The target is a putative pterin-4-alpha-carbinolamine dehydratase from Sulfolobales, possibly one domain of it, and the binder is a nanobody. Every structure and binding effect described here is computed, not measured.

Target sequence: MSGISSKELEELKINGWIVLENGKKIKKEFRFKDFKQSVDFLKDIQPSADALDHHPDVCVYYNRVVVELTTHDVGGLTDLDYKLAIKLDELYKMKTS

Starting nanobody: QVKLEESGGGSVQAGGSLRLSCAASGHIPSAYTMGWFRQVPGKEREGVARISSRRGVIWYADSVRDRFTISQDNAKNTVYLQMNSLKLEDTAIYYCTLIVRSKYNRDAADYVWGQGTQVTVSS

This is the structural model for those sequences.
């Protein structure tokens, strides 16, 4: 298993992920039409997170879902954060298209 | 109670490579993270690379990303740091560490430190 590469990290930034804590955490806000879609998105995250055995910190604010990713095992970003972030972007696209 | 034995430091010209090793012995926990910090005299220690024992997840500092590779041999409780494309700013004392995180507080960790290994990169 490799760590997150510089190329992968730049891809996440281009996709709207904000890098925090000197490169140790990423954050993205997902916006929806209503509360129901926010809850549905949160539910859709679970199978992907469970499959990776890697779970986000999530806050829901009515029609917004704020997701933060980091790998606590090592105190920073890993390829698990990258994989989950990419999957969340895919789920969001499917739900809002 | 955990002892860390470090090896592999030395001097190299810029652009060269070195490989560090660190073996843990003694009363080793079932889950831990190993890796390296480095310190330039007069500056604070900074993390370089870490790998978790169970999941094998890896973190690199931005300054070494894509140049350094950490790996492990869990049968020997040993980690390796392959350092390629070395730069003058990589000159430091490299400290092996073993890290145990609290299962009750993800932000709390206990560190075991090695004695340090000098790496010197010259032009």

Numbering runs sequentially along each chain and follows no antibody scheme. The nanobody starts on the target's loop and short helix around His72, Asp73 and Val74. From CDR1, Thr33 hydrogen-bonds to the Asp73 backbone. From CDR2, Arg50 and Trp59 lie against Val74, Arg55 pairs with Asp73, and Val57 rests on Thr78 and Leu80. Arg101 and Arg106 of CDR3 reach His72, while Ile58 and the framework's Arg65 and Asp66 meet the target's N-terminal stretch.

Each step makes replacements in the nanobody and is compared with the template, the best design so far.

Q: What happens with valine 57 to histidine, isoleucine 58 to phenylalanine and tryptophan 59 to glutamate?

A: Computed binding goes down sharply, and the variant cannot be placed reliably. In the template, these residues cover the target's Thr78 and Leu80, Ser2 and Gly3, and Val74 and Gly76, respectively. Polar groups may suit this largely nonpolar surface badly, but no single replacement can be blamed.

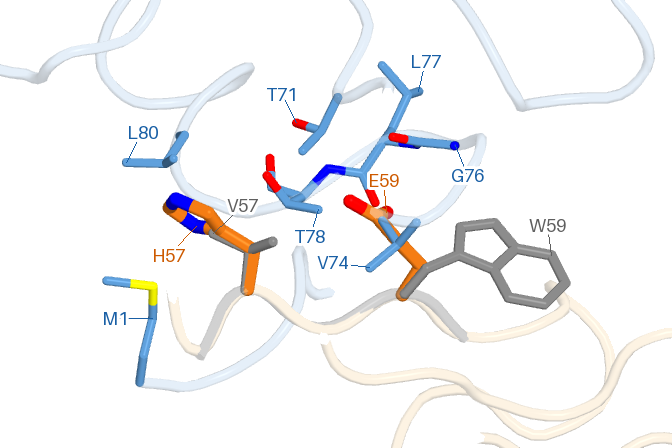
Tryptophan 59 to glutamate and valine 57 to histidine, overlaid on the template's pose near Val74, Thr78 and Leu80, with old side chains gray, new ones orange and target residues blue. Only one of the repeated predictions is pictured each time, with dashes for its possible hydrogen bonds; the text goes by what most predictions agree on, which may be fewer bonds.

Q: How do threonine 33 to asparagine, glycine 56 to leucine and isoleucine 58 to histidine fare?

A: The variant is a poorer predicted binder, with an uncertain pose. Thr33's bond to the target's Asp73 backbone and Ile58's packing on Ser2 and Gly3 are both at stake, while Gly56 only grazes Met1. Their shares cannot be separated.

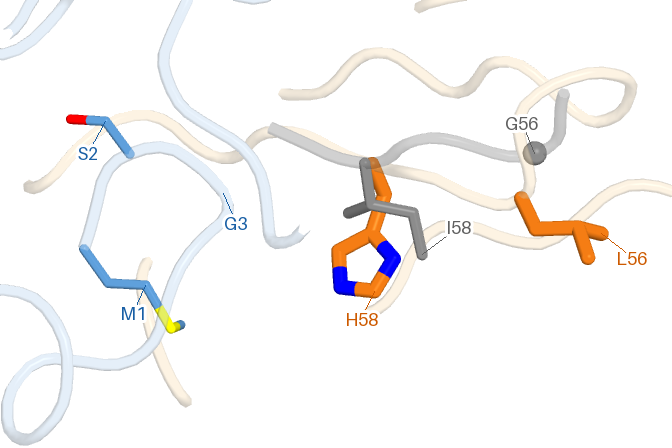
Isoleucine 58 to histidine and glycine 56 to leucine, beside the target's Met1, Ser2 and Gly3.

Q: What about glycine 56 to aspartate alone?

A: It is computed to be unfavorable, and no dependable pose emerges. Glycine has little contact to lose, so the cost may come from putting a charge beside the target's nonpolar Met1 side chain.

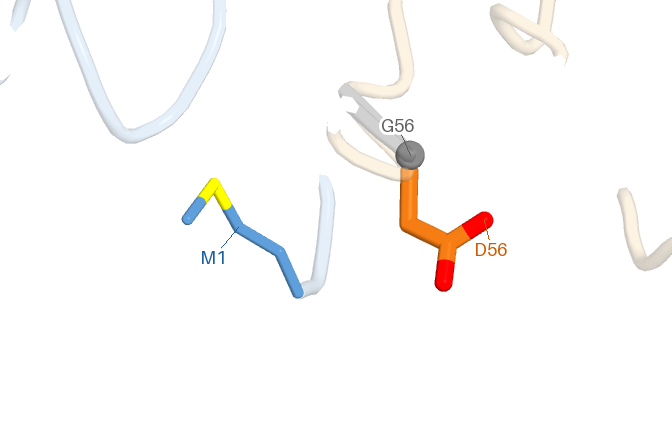
Glycine 56 to aspartate, near the target's Met1.

Q: What does valine 57 to alanine do?

A: Computed binding goes up greatly, and this design becomes the template. Valine touches the target's Thr78 and Leu80, whereas alanine touches only Thr78. Since less contact accompanies the gain, the branched valine probably crowds this spot, and a methyl group may let CDR2 settle more comfortably.

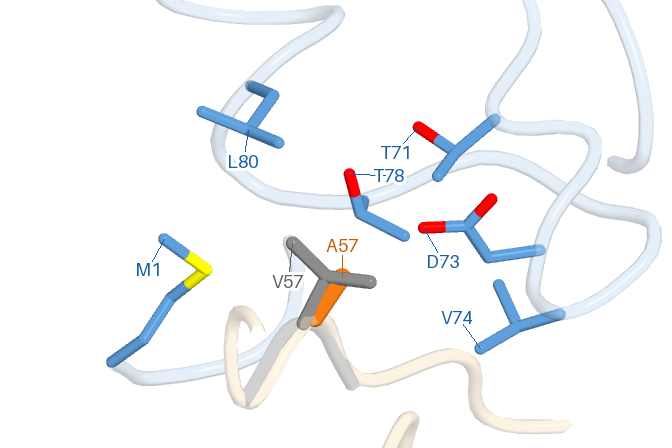
Valine 57 to alanine, with the target's Val74, Thr78 and Leu80.

Q: What follows from serine 52 to glycine, arginine 55 to methionine, isoleucine 58 to leucine and arginine 101 to aspartate?

A: This step comes out far behind in the prediction, with no trustworthy pose. Arg55 forms a salt bridge with the target's Asp73 and bonds to the Asp53 backbone, and Arg101 bonds to the backbone of His72 and Asp73. Removing both positive charges and adding a negative one plausibly mismatches this acidic patch, though the other replacements may contribute.

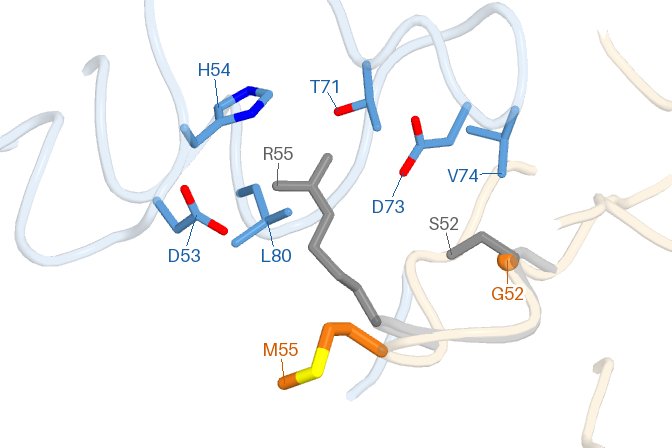
Arginine 55 to methionine and serine 52 to glycine, overlaid on the template's pose near the target's Asp53 and Asp73.

Q: How does the nanobody respond to threonine 33 to valine, arginine 50 to threonine, glycine 56 to serine and alanine 57 to glycine?

A: It is a much poorer predicted binder, and its position is unresolved. Arg50 sits near the target's like-charged Lys24, but it also bonds to the backbone of Val74 and Gly75, which threonine is probably too short to reach. Glycine also lacks the methyl that Ala57 rests on Thr78.

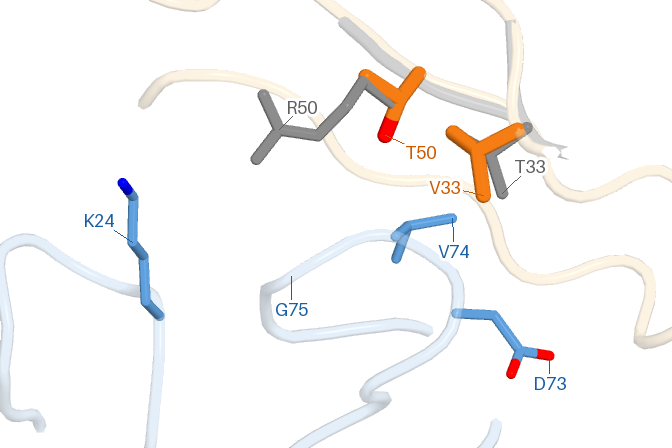
Arginine 50 to threonine and threonine 33 to valine, overlaid on the template's pose by the target's Lys24, Asp73 and Val74.

Q: What is the effect of arginine 55 to leucine, arginine 101 to threonine and arginine 106 to threonine?

A: The combination is computed to be strongly unfavorable and yields no settled pose. These arginines bond to the target's Asp53, His72 and Asp73. Shorter, neutral side chains offer neither their reach nor their charge, which suggests that the arginines matter as a group.

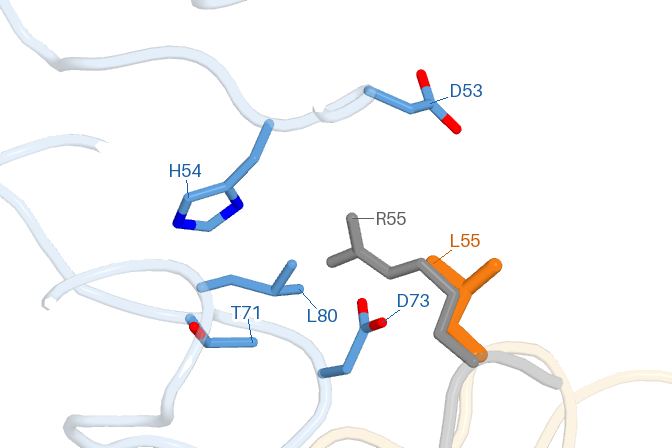
Arginine 55 to leucine, overlaid on the template's pose near the target's Asp53, Asp73 and Leu80.

Q: What does threonine 33 to valine do on its own?

A: Computed binding is essentially unchanged, and the template stays. Valine has threonine's shape without the hydroxyl, so it keeps the packing on the target's Val74 and loses the bond to the Asp73 backbone. That bond appears dispensable.

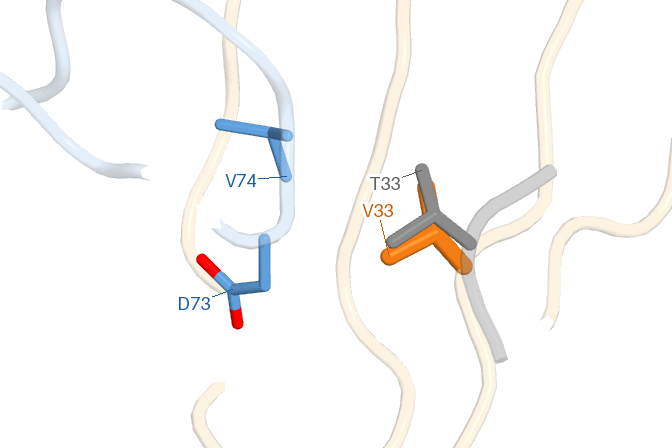
Threonine 33 to valine, beside the target's Asp73 and Val74.

Q: What comes of threonine 33 to tyrosine, arginine 50 to isoleucine, isoleucine 58 to phenylalanine and arginine 101 to methionine?

A: Computed binding goes down steeply, leaving the pose in doubt. Isoleucine and methionine side chains cannot supply the arginines' hydrogen bonds to the target's backbone between His72 and Gly75. The new rings may also crowd Val74 and the N-terminal stretch.

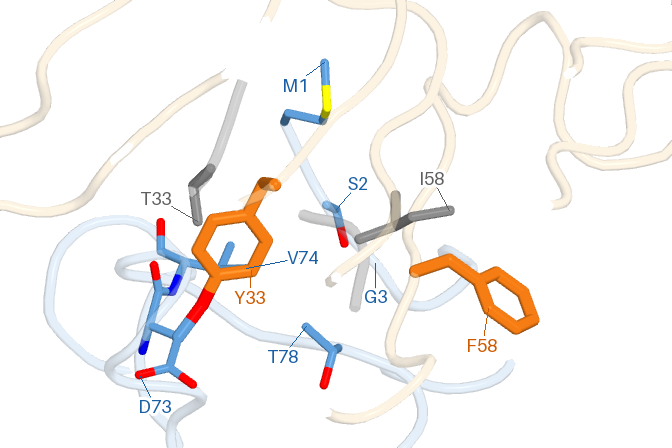
Isoleucine 58 to phenylalanine and threonine 33 to tyrosine, with the target's Ser2, Gly3, Asp73 and Val74.

Q: How does aspartate 110 to tyrosine turn out?

A: It comes out behind in the prediction. Neither residue at this CDR3 position keeps a lasting contact with the target, so the contacts do not explain the loss.

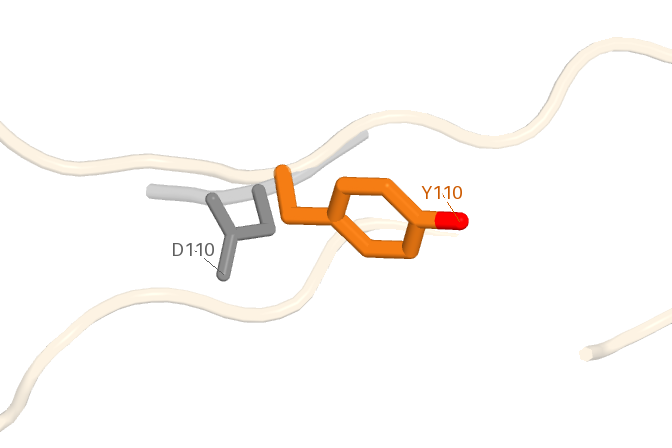
Aspartate 110 to tyrosine, with no target residue close enough to be drawn.

Q: What happens with isoleucine 51 to phenylalanine, glycine 56 to tyrosine and isoleucine 58 to alanine?

A: The variant is a better predicted binder, and all three replacements enter the template. Previously, Ile51 brushes the target's Val74, Gly56 grazes Met1, and Ile58 lies on Ser2 and Gly3. Now all three positions pack on Met1. Aromatic rings suit methionine's flexible, sulfur-containing side chain, and alanine may make room for it, though the credit belongs to the set. Nearby, the nanobody's Ser52 gains a hydrogen bond to Asp73, and Arg54 takes over that salt bridge from Arg55.

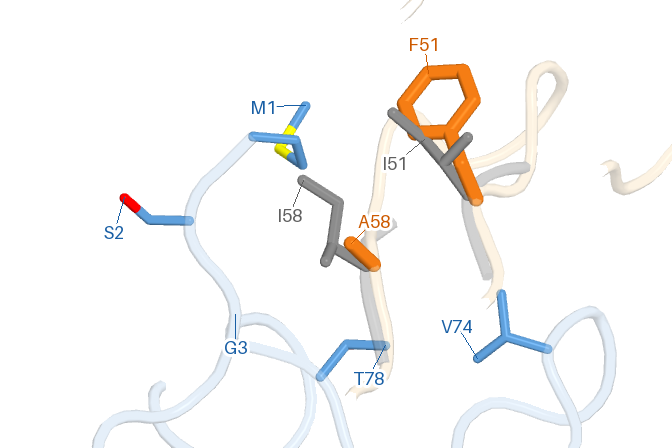
Isoleucine 58 to alanine and isoleucine 51 to phenylalanine, with the target's Met1, Ser2 and Gly3.

Q: What about phenylalanine 51 to threonine, tyrosine 56 to tryptophan and alanine 58 to lysine?

A: They are computed to be very unfavorable together, with no reliable placement. Every one alters a residue packed on the target's Met1. Losing one ring, enlarging another and adding a long charged chain probably spoils that fit.

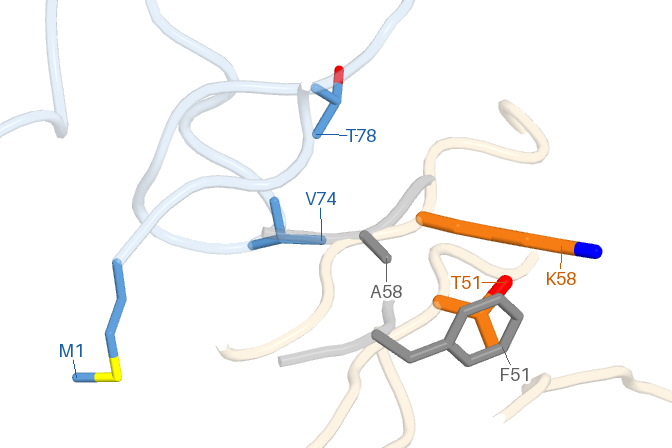
Alanine 58 to lysine and phenylalanine 51 to threonine, near the target's Met1, Val74 and Thr78.

Q: How do threonine 33 to valine, arginine 50 to lysine, serine 102 to aspartate and alanine 109 to glutamate fare?

A: This design comes out ahead in the prediction and becomes the template. Val33 packs on the target's Asp73 in place of threonine's backbone bond and Val74 contact. Lys50 keeps arginine's packing and backbone bond at Val74, but loses the bond to Gly75. Positions 102 and 109 make no persistent target contact before or after. These contacts leave the gain unexplained.

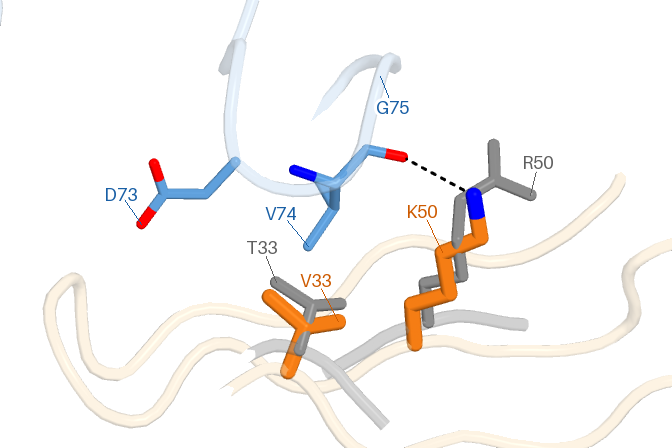
Arginine 50 to lysine and threonine 33 to valine, by the target's Asp73, Val74 and Gly75.

Q: What does tryptophan 59 to histidine do?

A: Computed binding goes down sharply, and the nanobody shifts on the target. Tryptophan covers the target's Val74 and Gly76, while histidine holds no stable contact. A broad nonpolar ring suits a valine and the exposed backbone of a glycine, and the smaller, more polar histidine apparently cannot stand in for it.

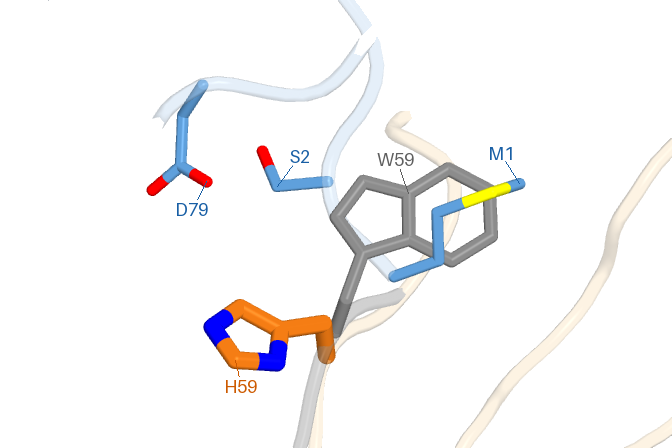
Tryptophan 59 to histidine, with the two binders overlaid and the target's Met1, Ser2 and Asp79 drawn.

Q: What follows from lysine 50 to phenylalanine, serine 52 to tyrosine, arginine 55 to tryptophan and tyrosine 56 to asparagine?

A: The result is a far poorer predicted binder with no clear pose. Lys50 bonds to the target's Val74 backbone, Ser52 bonds to Asp73, and Arg55 now forms a salt bridge with Asp53. Bulky rings probably disrupt this polar network, while asparagine removes Tyr56's ring from Met1.

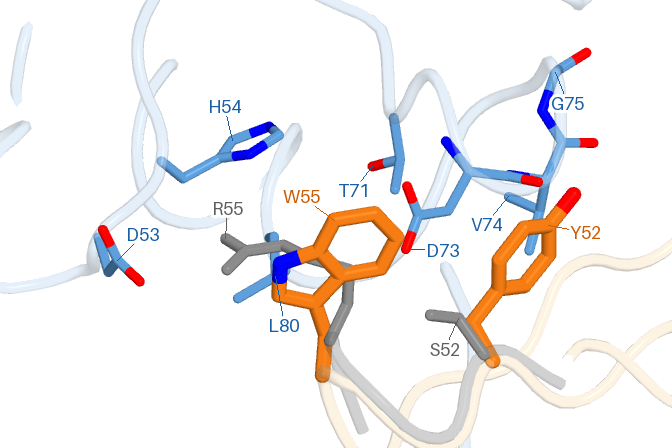
Arginine 55 to tryptophan and serine 52 to tyrosine, overlaid on the template's pose near the target's Asp53, Asp73 and Leu80.

Q: What is the effect of lysine 50 to arginine, tyrosine 56 to glycine, alanine 57 to valine and valine 100 to serine?

A: The step is computed to be unfavorable. Arg50 packs on the target's Val74 without lysine's backbone bond, and Gly56 scarcely reaches Met1. Val57 touches Thr78 and Leu80, as alanine does in this template, and position 100 stays out of contact. Elsewhere, Ala58 loses Met1, Val33 loses Asp73 and Arg55 loses Leu80, suggesting a generally looser fit.

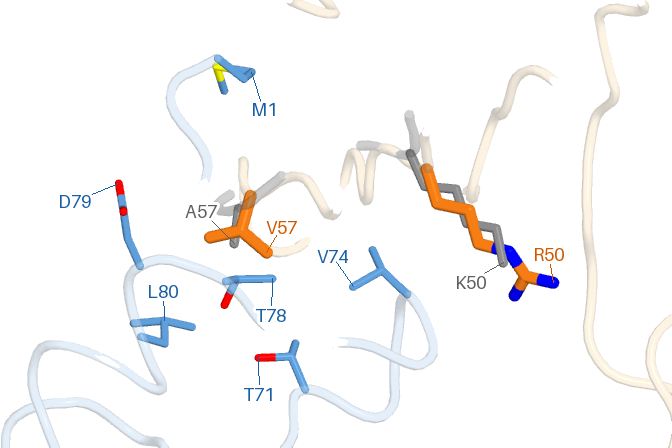
Alanine 57 to valine and lysine 50 to arginine, with the target's Val74, Thr78 and Leu80.

Q: What comes of lysine 50 to phenylalanine, arginine 54 to lysine and alanine 58 to leucine?

A: The variant comes out far behind in the prediction, and its pose is uncertain. Phenylalanine cannot donate Lys50's bond to the target's Val74 backbone, and leucine may crowd Met1. Lysine keeps Arg54's charge but might meet Asp73 less well.

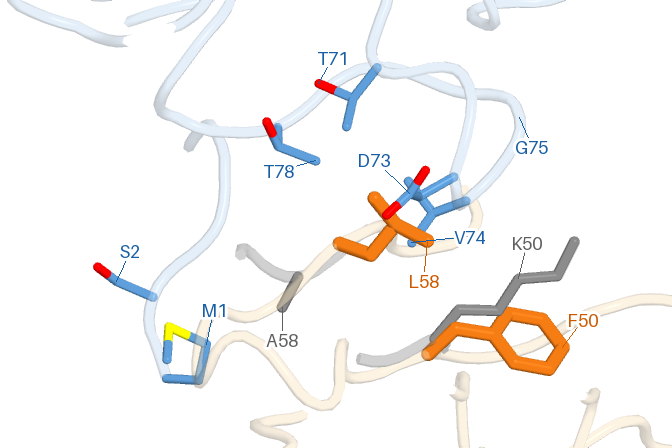
Alanine 58 to leucine and lysine 50 to phenylalanine, overlaid on the template's pose by the target's Met1 and Val74.

Q: How do serine 52 to valine, arginine 54 to asparagine and alanine 58 to leucine turn out?

A: Computed binding goes down greatly, with no dependable pose. The step removes the hydroxyl and the positive charge that Ser52 and Arg54 offer the target's Asp73, and it adds bulk beside Met1. Any of these could contribute.

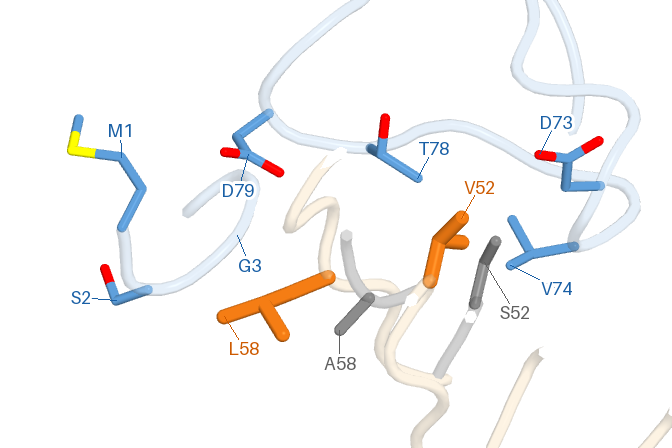
Alanine 58 to leucine and serine 52 to valine, near the target's Met1, Asp73 and Val74.

The best design overall carries Val33, Lys50, Phe51, Tyr56, Ala57, Ala58, Asp102 and Glu109. It is a far better predicted binder than the start, and its interface is modelled with confidence.

Final nanobody: QVKLEESGGGSVQAGGSLRLSCAASGHIPSAYVMGWFRQVPGKEREGVAKFSSRRYAAWYADSVRDRFTISQDNAKNTVYLQMNSLKLEDTAIYYCTLIVRDKYNRDAEDYVWGQGTQVTVSS

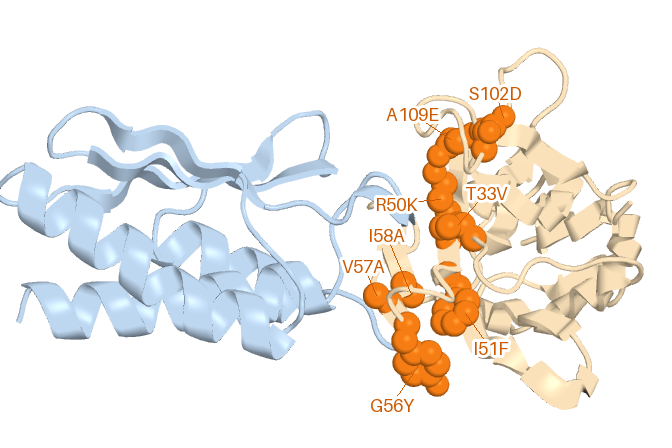
The final complex, with the target pale blue, the nanobody pale orange and side chains that differ from the start as orange spheres.

The predictions favor a binder that engages three neighboring parts of this target. The acidic patch at Asp53 and Asp73 takes positive charges and hydrogen-bond donors, supplied by Ser52, Arg54, Arg55 and Arg101. The surface from Val74 to Leu80 takes a large ring at position 59, a small alanine at 57 and a long donor at 50, while position 33 accepts threonine or valine. At the N-terminus, Met1 is held by Phe51, Tyr56 and Ala58, with the framework's Tyr60, Arg65, Asp66 and Ile70 hydrogen-bonding along that stretch. If the natural protein extends or loses that terminus, these contacts may differ.

The clearest evidence, from single replacements, favors alanine over valine at 57, keeping tryptophan at 59 and aspartate at 110, and avoiding aspartate at 56. Less certainly, because the replacements come in groups, the predictions argue against stripping positive charge from the acidic patch, putting rings at 50 or 52, or enlarging position 58 once Met1 is enclosed.